# Side-chain swaps in a minibinder against a Verrucomicrobiota protein

The binder covered a mostly helical surface of the Verruc_Plancto-restricted protein from Verrucomicrobiota, where aromatic and aliphatic side chains lay alongside loop prolines and several charged residues.

Target sequence: MQKIGFAEALESIVASDTRYQREAYIFLRDALDYTTKQQKKAKGTTVRHVSGPELLDGVRHYALKEFGPMVLTVFDNWGIRSTEDIGHMVFNLINAGIFGKTDEDSIEDFKNIYDFREAFVKPFAPEKKVEAPKHLPAPKTV

Starting binder, 65 residues: MIKIEKNMTLEELEEALKKAAKEEDTDAMVKLYTIAFRNYGGEEYYDLFLKTGGLEVFLRKYRRR

A model of the two together, with the target as the first chain:
Amino acid sequence: MQKIGFAEALESIVASDTRYQREAYIFLRDALDYTTKQQKKAKGTTVRHVSGPELLDGVRHYALKEFGPMVLTVFDNWGIRSTEDIGHMVFNLINAGIFGKTDEDSIEDFKNIYDFREAFVKPFAPEKKVEAPKHLPAPKTV
Amino acid sequence: MIKIEKNMTLEELEEALKKAAKEEDTDAMVKLYTIAFRNYGGEEYYDLFLKTGGLEVFLRKYRRR
């Protein structure tokens, strides 16, 4: 049974673990809600448990939706630099009783699941320049 | 109203982003920063992001929760 509310749990978590900002946990809660809703649409029923890789995929899509090309900058501000960091936050929420857990839950489920540059930068990179010359273009005439 | 066009110049993007940031229109800001990144690359995008105070606008969204 959960003993304290979400806001109180967050204050306790960030006091004991200074790696991640309070706002990052709010985002993660929202990302889980997003993931659950996406899976309900696909499966036609409420999902009882979202696995680590499923949550990470939801985080990827939700972050791109919310921040576009800014994801890495926002995540860096929050202390999130890898999928493993998301795992640490998940376990902080589990240990506080905010997220449900199973015996199969492990931090290993969050290690190296995807590369942040591939996930959050590459989709917005310009297409390969066909005109990437070794010198500047001719200047405009007046 | 905030104008969003695929072919905006950096000056037009900066002006639109300053207006969107003032209005806290984060959906418009995402679209405008995406155009900046795709049309001009990461350095020009990042410069606009700094000039227009984008980080603070997005961070304030979550501080109120």

All structures and the effects of all swaps were predicted by computer, not measured.

At the start, binder helix 2 lay against target F67, P69, M70 and the stretch from P123 to A125, while helix 3 met target P69, M70 and T73. Helix 4 and the final residue reached from target V74, N77 and W78 across to E23, I26, F27 and D30. Each variant was made from, and compared with, the best design up to that point, here called the working design.

## 1. Y33→W

The swap Y33→W, in binder helix 2, came out behind in the prediction. Tyrosine had rested on target M70, whereas tryptophan lay against target P69, and binder Y45 lost its own contact with that proline. The larger ring may have competed with a neighbour while leaving the methionine less well covered.

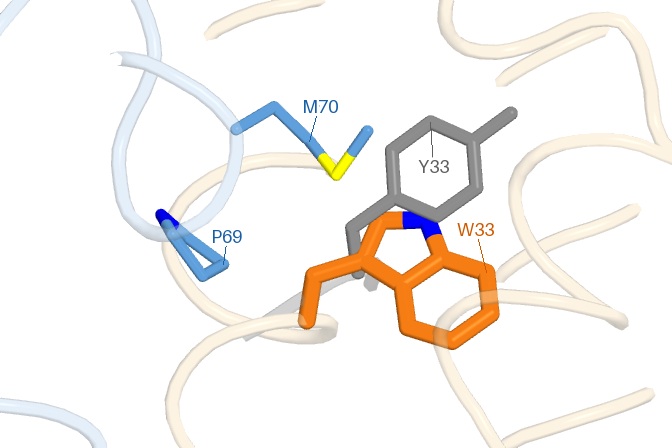
Y33→W beside target P69 and M70, with the old side chain in gray, the new one in orange and target residues in blue. Only one of the repeated predictions is pictured each time, with dashes for its possible hydrogen bonds; some don't hold up in repeat predictions, and the text doesn't count them.

## 2. R64→E

R64→E, at the end of helix 4, was predicted to be harmless, but offered no advantage and was not kept. Neither side chain made a lasting contact with the target, which probably explained the indifference to charge reversal. Binder R65 came near the similarly charged target R29 without evident cost.

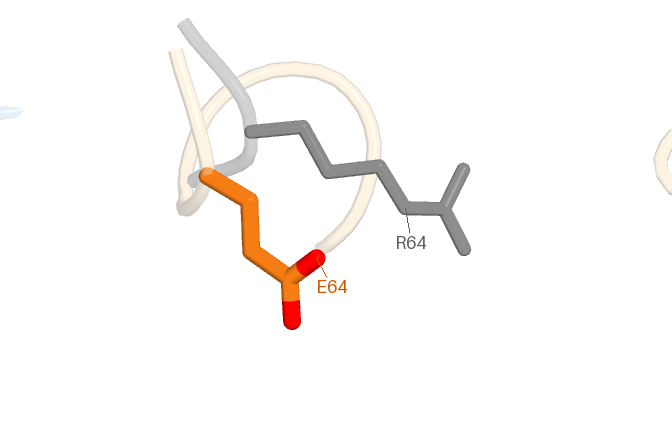
R64→E, with no target residue near enough to be drawn.

## 3. F58→L

F58→L, in helix 4, left the prediction essentially unchanged, and phenylalanine stayed. The ring had touched target F67 and M70, while leucine reached only M70. Binder R65 again approached target R29. An aromatic ring therefore seemed dispensable here, since a smaller hydrophobic group served about as well.

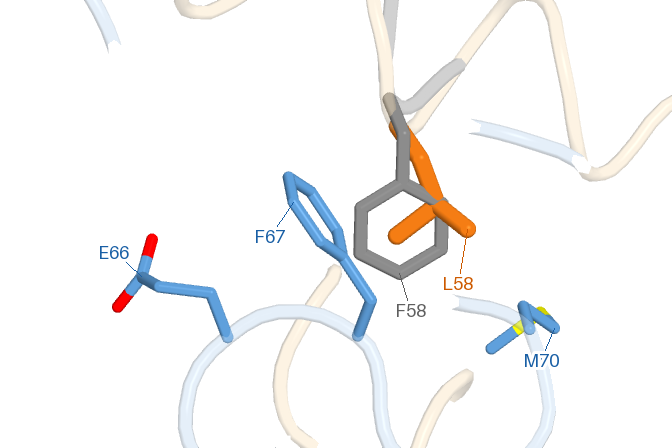
F58→L with target E66, F67 and M70.

## 4. F49→L

F49→L, in helix 3, brought a large predicted gain and entered the working design. Phenylalanine had spanned target M70 and T73. Leucine kept M70, binder L55 took up the contact with T73, and binder Y45 no longer touched M70. Replacing the rigid ring with a smaller nonpolar group may have let helices 3 and 4 settle more comfortably, although this modest rearrangement did not fully explain the size of the gain.

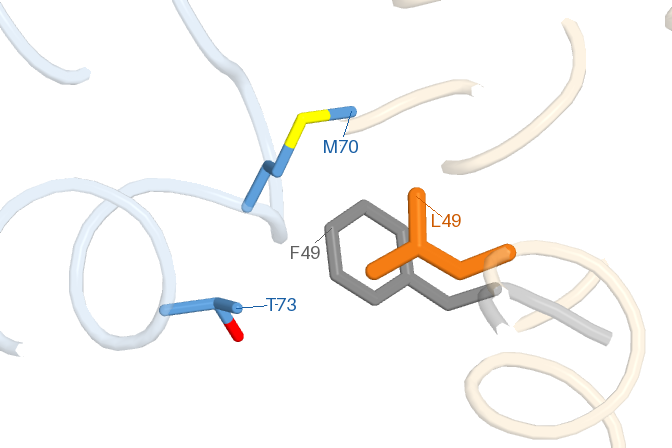
F49→L next to target M70 and T73.

## 5. L59→E

With L59→E in helix 4, the variant came out far behind in the prediction. Leucine had nestled against target N77 and W78, but glutamate found no stable partner. Binder L55 also lost target V74, and binder R63 stopped packing against target E23, although binder Y45 regained target M70. A carboxylate is costly to remove from water, so it was probably a poor cover for the tryptophan and unsettled the neighbouring helical turns.

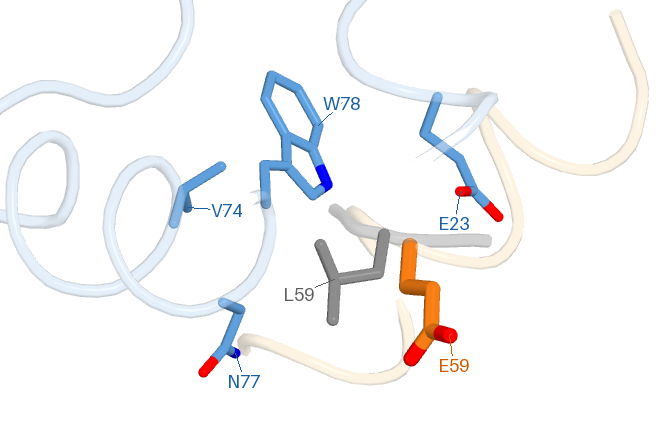
L59→E with target E23, V74, N77 and W78.

## 6. R65→H

R65→H, at the binder's C terminus, was predicted to be harmful. Arginine had formed a salt bridge with target D30, hydrogen-bonded to the backbone of target R22 and lain along target I26. Histidine preserved only the contact with I26. Being shorter and mostly uncharged at neutral pH, it presumably could not replace the polar interactions of the guanidinium group.

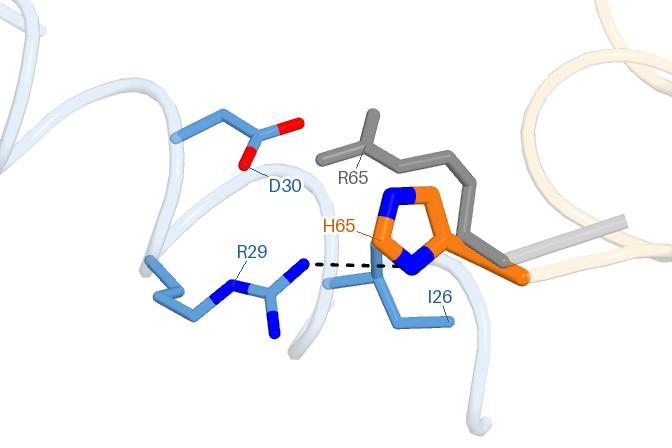
R65→H near target I26, R29 and D30.

## 7. G42→Y

G42→Y, in helix 3, was predicted to be tolerated, with no benefit, and was not carried forward. Neither residue engaged the target consistently. Binder Y33 and F37 both lost touch with target P69, suggesting that these particular contacts could be spared and that the position had room for a ring.

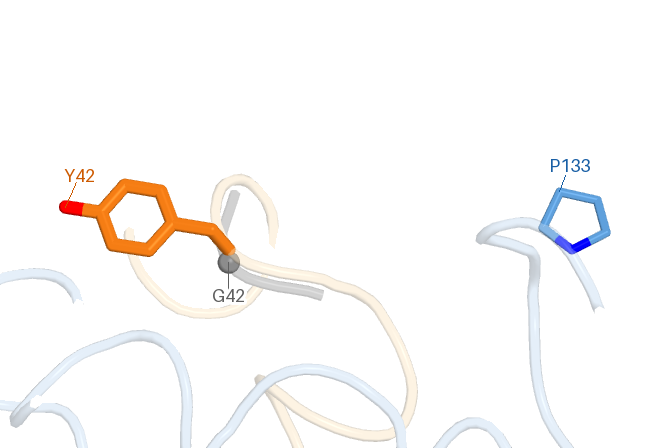
G42→Y shown with target P133.

## 8. G42→N

G42→N, at the same helix 3 position, produced a large predicted loss. Glycine had no regular target partner, yet the asparagine variant could not be placed reliably on the target. Size alone was an unlikely cause, because the bulkier tyrosine had been accommodated. An effect on the local backbone was possible, but the contacts offered no explanation.

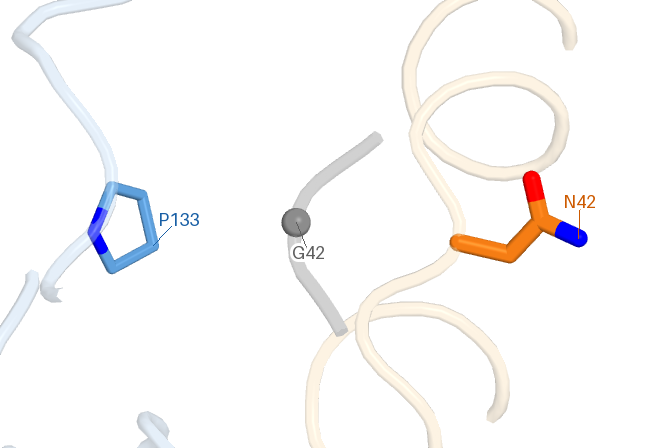
G42→N with target P133, the variant being overlaid on the earlier design's pose.

## 9. L59→K

L59→K, in helix 4, was predicted to be severely damaging. Leucine had covered target N77 and W78, whereas the lysine variant had no dependable binding arrangement from which to read contacts. Since both charge signs fared badly here, the likely problem was the loss of a hydrophobic group beside the tryptophan.

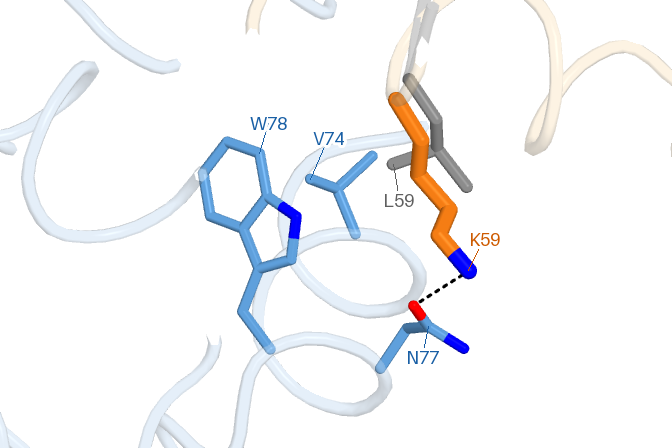
L59→K beside target V74, N77 and W78.

## 10. R38→P

The variant carrying R38→P in helix 2 fell far behind in the prediction. Arginine had donated a hydrogen bond to the backbone of target P123 and leaned on target F124. Proline touched target P126 instead, and binder F37 picked up target V121. Proline cannot donate that bond and also tends to distort helices, so either effect could have contributed.

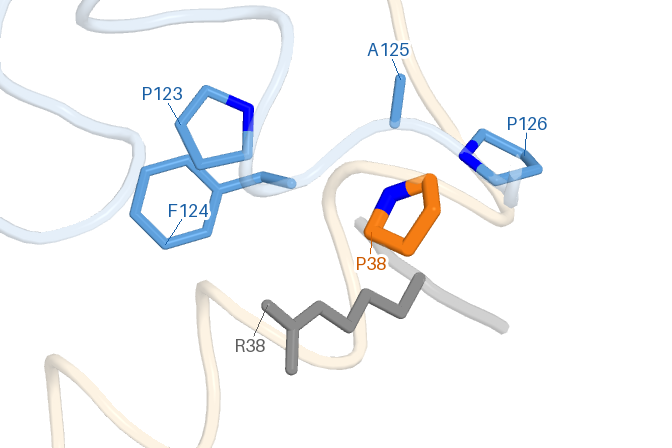
R38→P with target P123, F124, A125 and P126.

## 11. M1→E

M1→E, in the binder's N-terminal loop, came out ahead in the prediction and joined F49→L in the working design. Neither methionine nor glutamate had a persistent contact with the target, so the interface did not account for the result. Exchanging a nonpolar terminal residue for a charged one may have acted indirectly, through the binder itself.

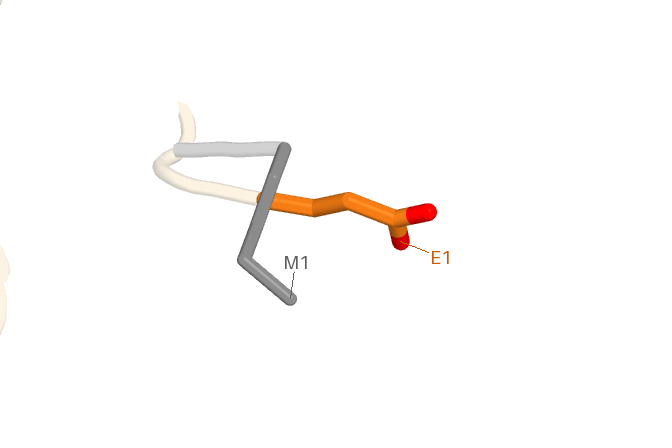
M1→E, with no target residue within drawing distance.

## 12. Y45→I

Y45→I, in helix 3, gave a predicted loss. Tyrosine had both rested on target P69 and hydrogen-bonded to its backbone. Isoleucine touched target P69 and M70, but had no hydroxyl for that bond. Elsewhere, binder R38 lost target F124 and binder R65 lost its bond to the backbone of target R22, while binder Y62 gained a hydrogen bond to the target's own Y62. The new contacts apparently did not make up for those given away.

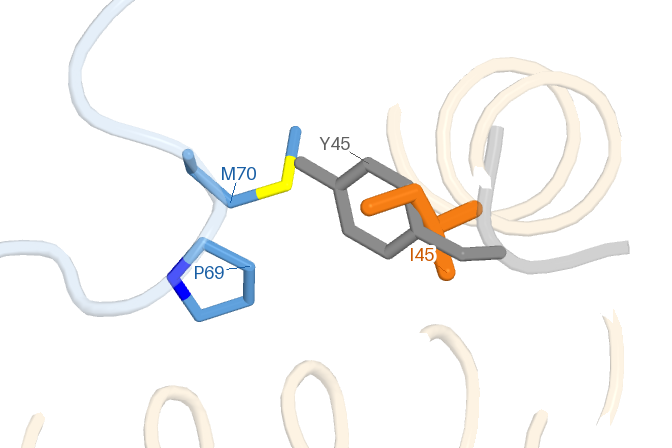
Y45→I alongside target P69 and M70.

## 13. R65→L

R65→L, at the C terminus, was predicted to be very harmful. Leucine stayed on target I26 but gave up the salt bridge to target D30 and the backbone bond to target R22. Removing the positive charge near target R29 did not compensate, nor did a new salt bridge between binder R38 and target E127. Together with the histidine variant, this suggested that arginine's polar tip supplied much of its value.

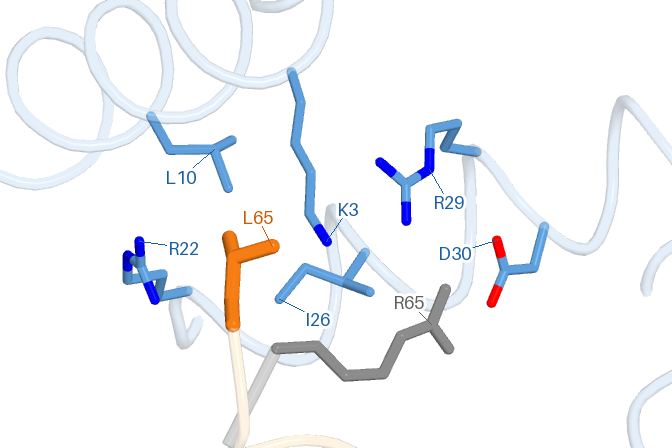
R65→L with target K3, L10, R22, I26, R29 and D30.

## 14. F58→I

F58→I, in helix 4, was predicted to be advantageous and was added to the working design. Isoleucine retained target F67 and M70 and also reached target V74, while binder F37 lost target A125. Leucine, tried in an earlier background, had touched only M70. Shape therefore seemed to matter, with branching close to the backbone perhaps fitting this hydrophobic patch more closely.

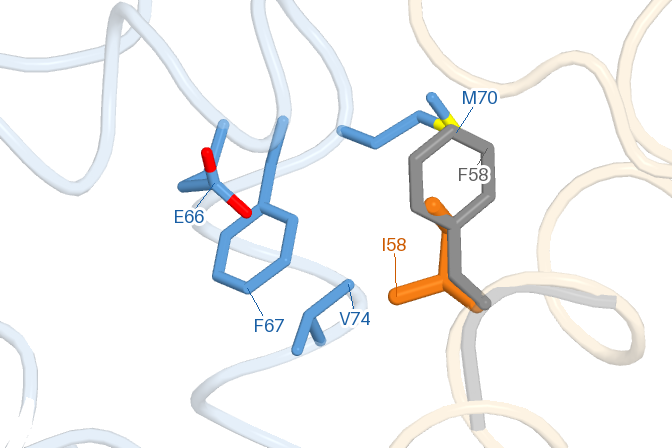
F58→I among target E66, F67, M70 and V74.

## 15. I58→W

I58→W, at the same position, led to a large predicted loss. Tryptophan still met target F67 and M70 but lost V74. It formed a hydrogen bond to the backbone of target E66, and binder Y62 also gained a bond to that glutamate. The indole was probably too bulky for a site that had accepted phenylalanine, leucine and isoleucine, and the added hydrogen bonds did not rescue it.

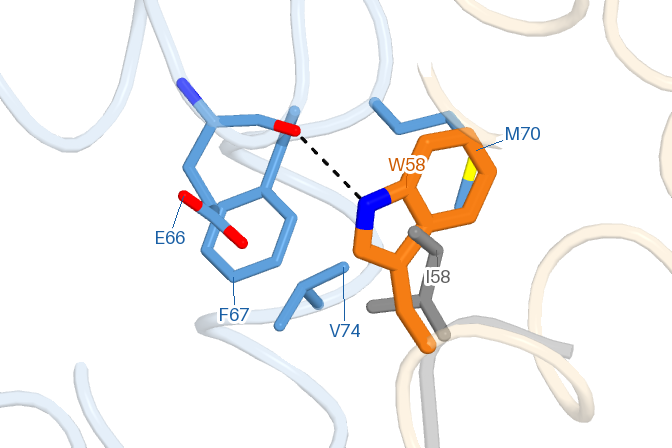
I58→W with target E66, F67, M70 and V74.

## 16. Y40→F

Y40→F, in helix 2, came out level in the prediction, so tyrosine was retained. Neither ring was in regular contact with the target. The swap removed only a hydroxyl group, which appeared to have no role at the interface.

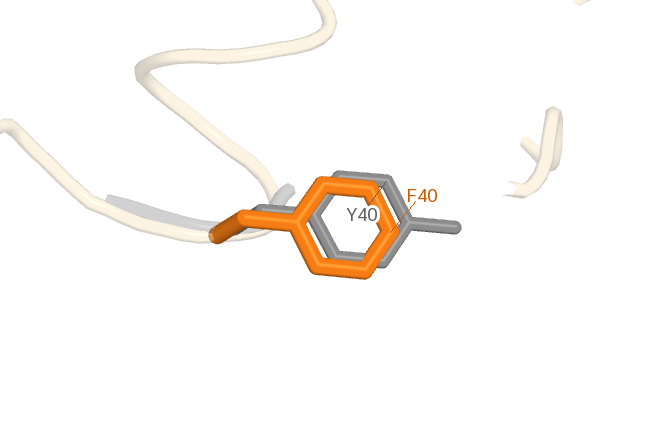
Y40→F, with no target residue close enough to show.

## 17. T34→M

T34→M, in helix 2, was predicted to be damaging. Both threonine and methionine lay against target F124, so the contacts did not reveal why. One possibility was that a short side chain already filled the space beside the ring, leaving a longer, flexible one with nothing to add.

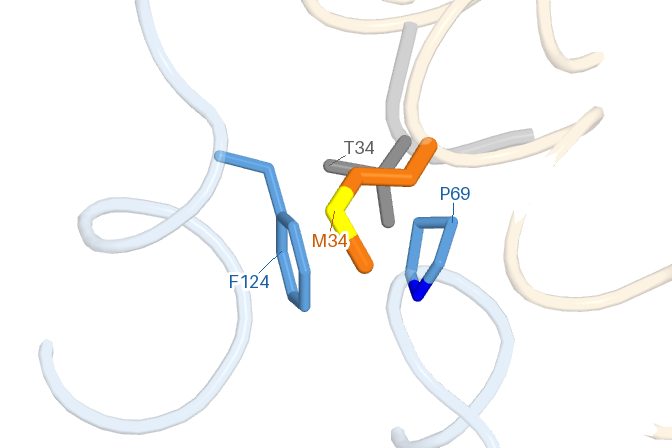
T34→M near target P69 and F124.

## 18. F37→Y

F37→Y, a turn further along helix 2, made no appreciable difference to the prediction and was not adopted. Tyrosine met target F124 just as phenylalanine had. The shared aromatic ring probably did the work, and the added hydroxyl found no hydrogen-bonding partner on the target.

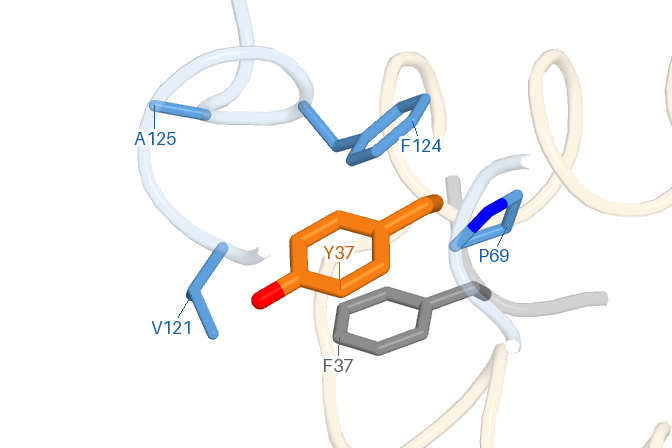
F37→Y with target P69, V121, F124 and A125.

## 19. L55→M

L55→M, in helix 4, finished behind the working design in the prediction. Methionine kept leucine's contacts with target T73 and V74, and binder Y62 gained a hydrogen bond to target E66, so no missing contact explained the loss. The branched, less flexible leucine may simply have fitted more snugly.

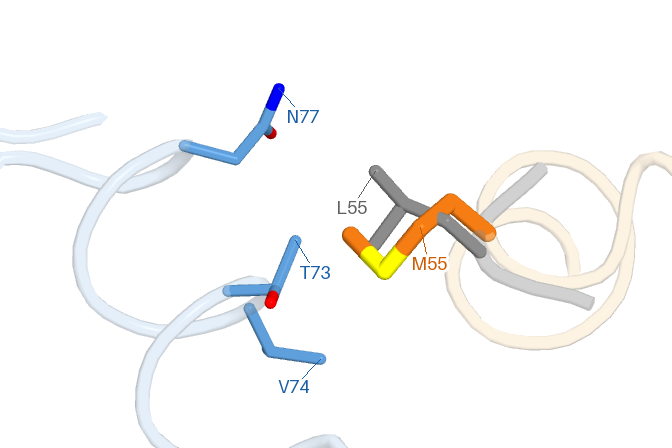
L55→M beside target T73, V74 and N77.

## The final design and the target's preferences

The best design overall carried M1→E + F49→L + F58→I. It came out far ahead of the starting binder in the prediction, and its interface was modelled with confidence.

Final sequence: EIKIEKNMTLEELEEALKKAAKEEDTDAMVKLYTIAFRNYGGEEYYDLLLKTGGLEVILRKYRRR

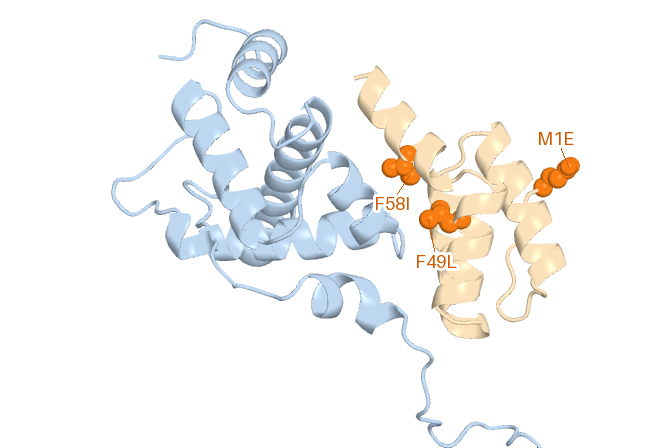
The whole final complex, with the target in pale blue, the binder in pale orange and side chains that differ from the start as orange spheres.

The predictions favoured medium-sized, branched hydrophobic residues over the target surface from F67 to W78. Binder L49 covered target M70, L55 met T73 and V74, I58 fitted against F67, M70 and V74, and L59 lay on N77 and W78. Binder Y62 spanned target E23, I26, F27, F67 and W78, and binder V30 touched target F67, although neither position was varied.

Around this core, the predictions favoured side chains that combined packing with polar bonds: binder R38 to the backbone of target P123, Y45 to the backbone of target P69, and R65 to target D30 and the R22 backbone. Target F124 was suited by the short T34 and either phenylalanine or tyrosine at binder position 37. Away from the interface, glutamate was preferred to methionine at position 1.

The binder changes to avoid, according to the predictions, were a charge at 59, tryptophan at 33 or 58, a return to phenylalanine at 49, methionine at 34 or 55, proline at 38, asparagine at 42, and loss of the polar bonds at 45 or 65. Overall, the modelled target favoured compact nonpolar side chains at the centre of the site, with longer hydrogen-bonding ones around its edge.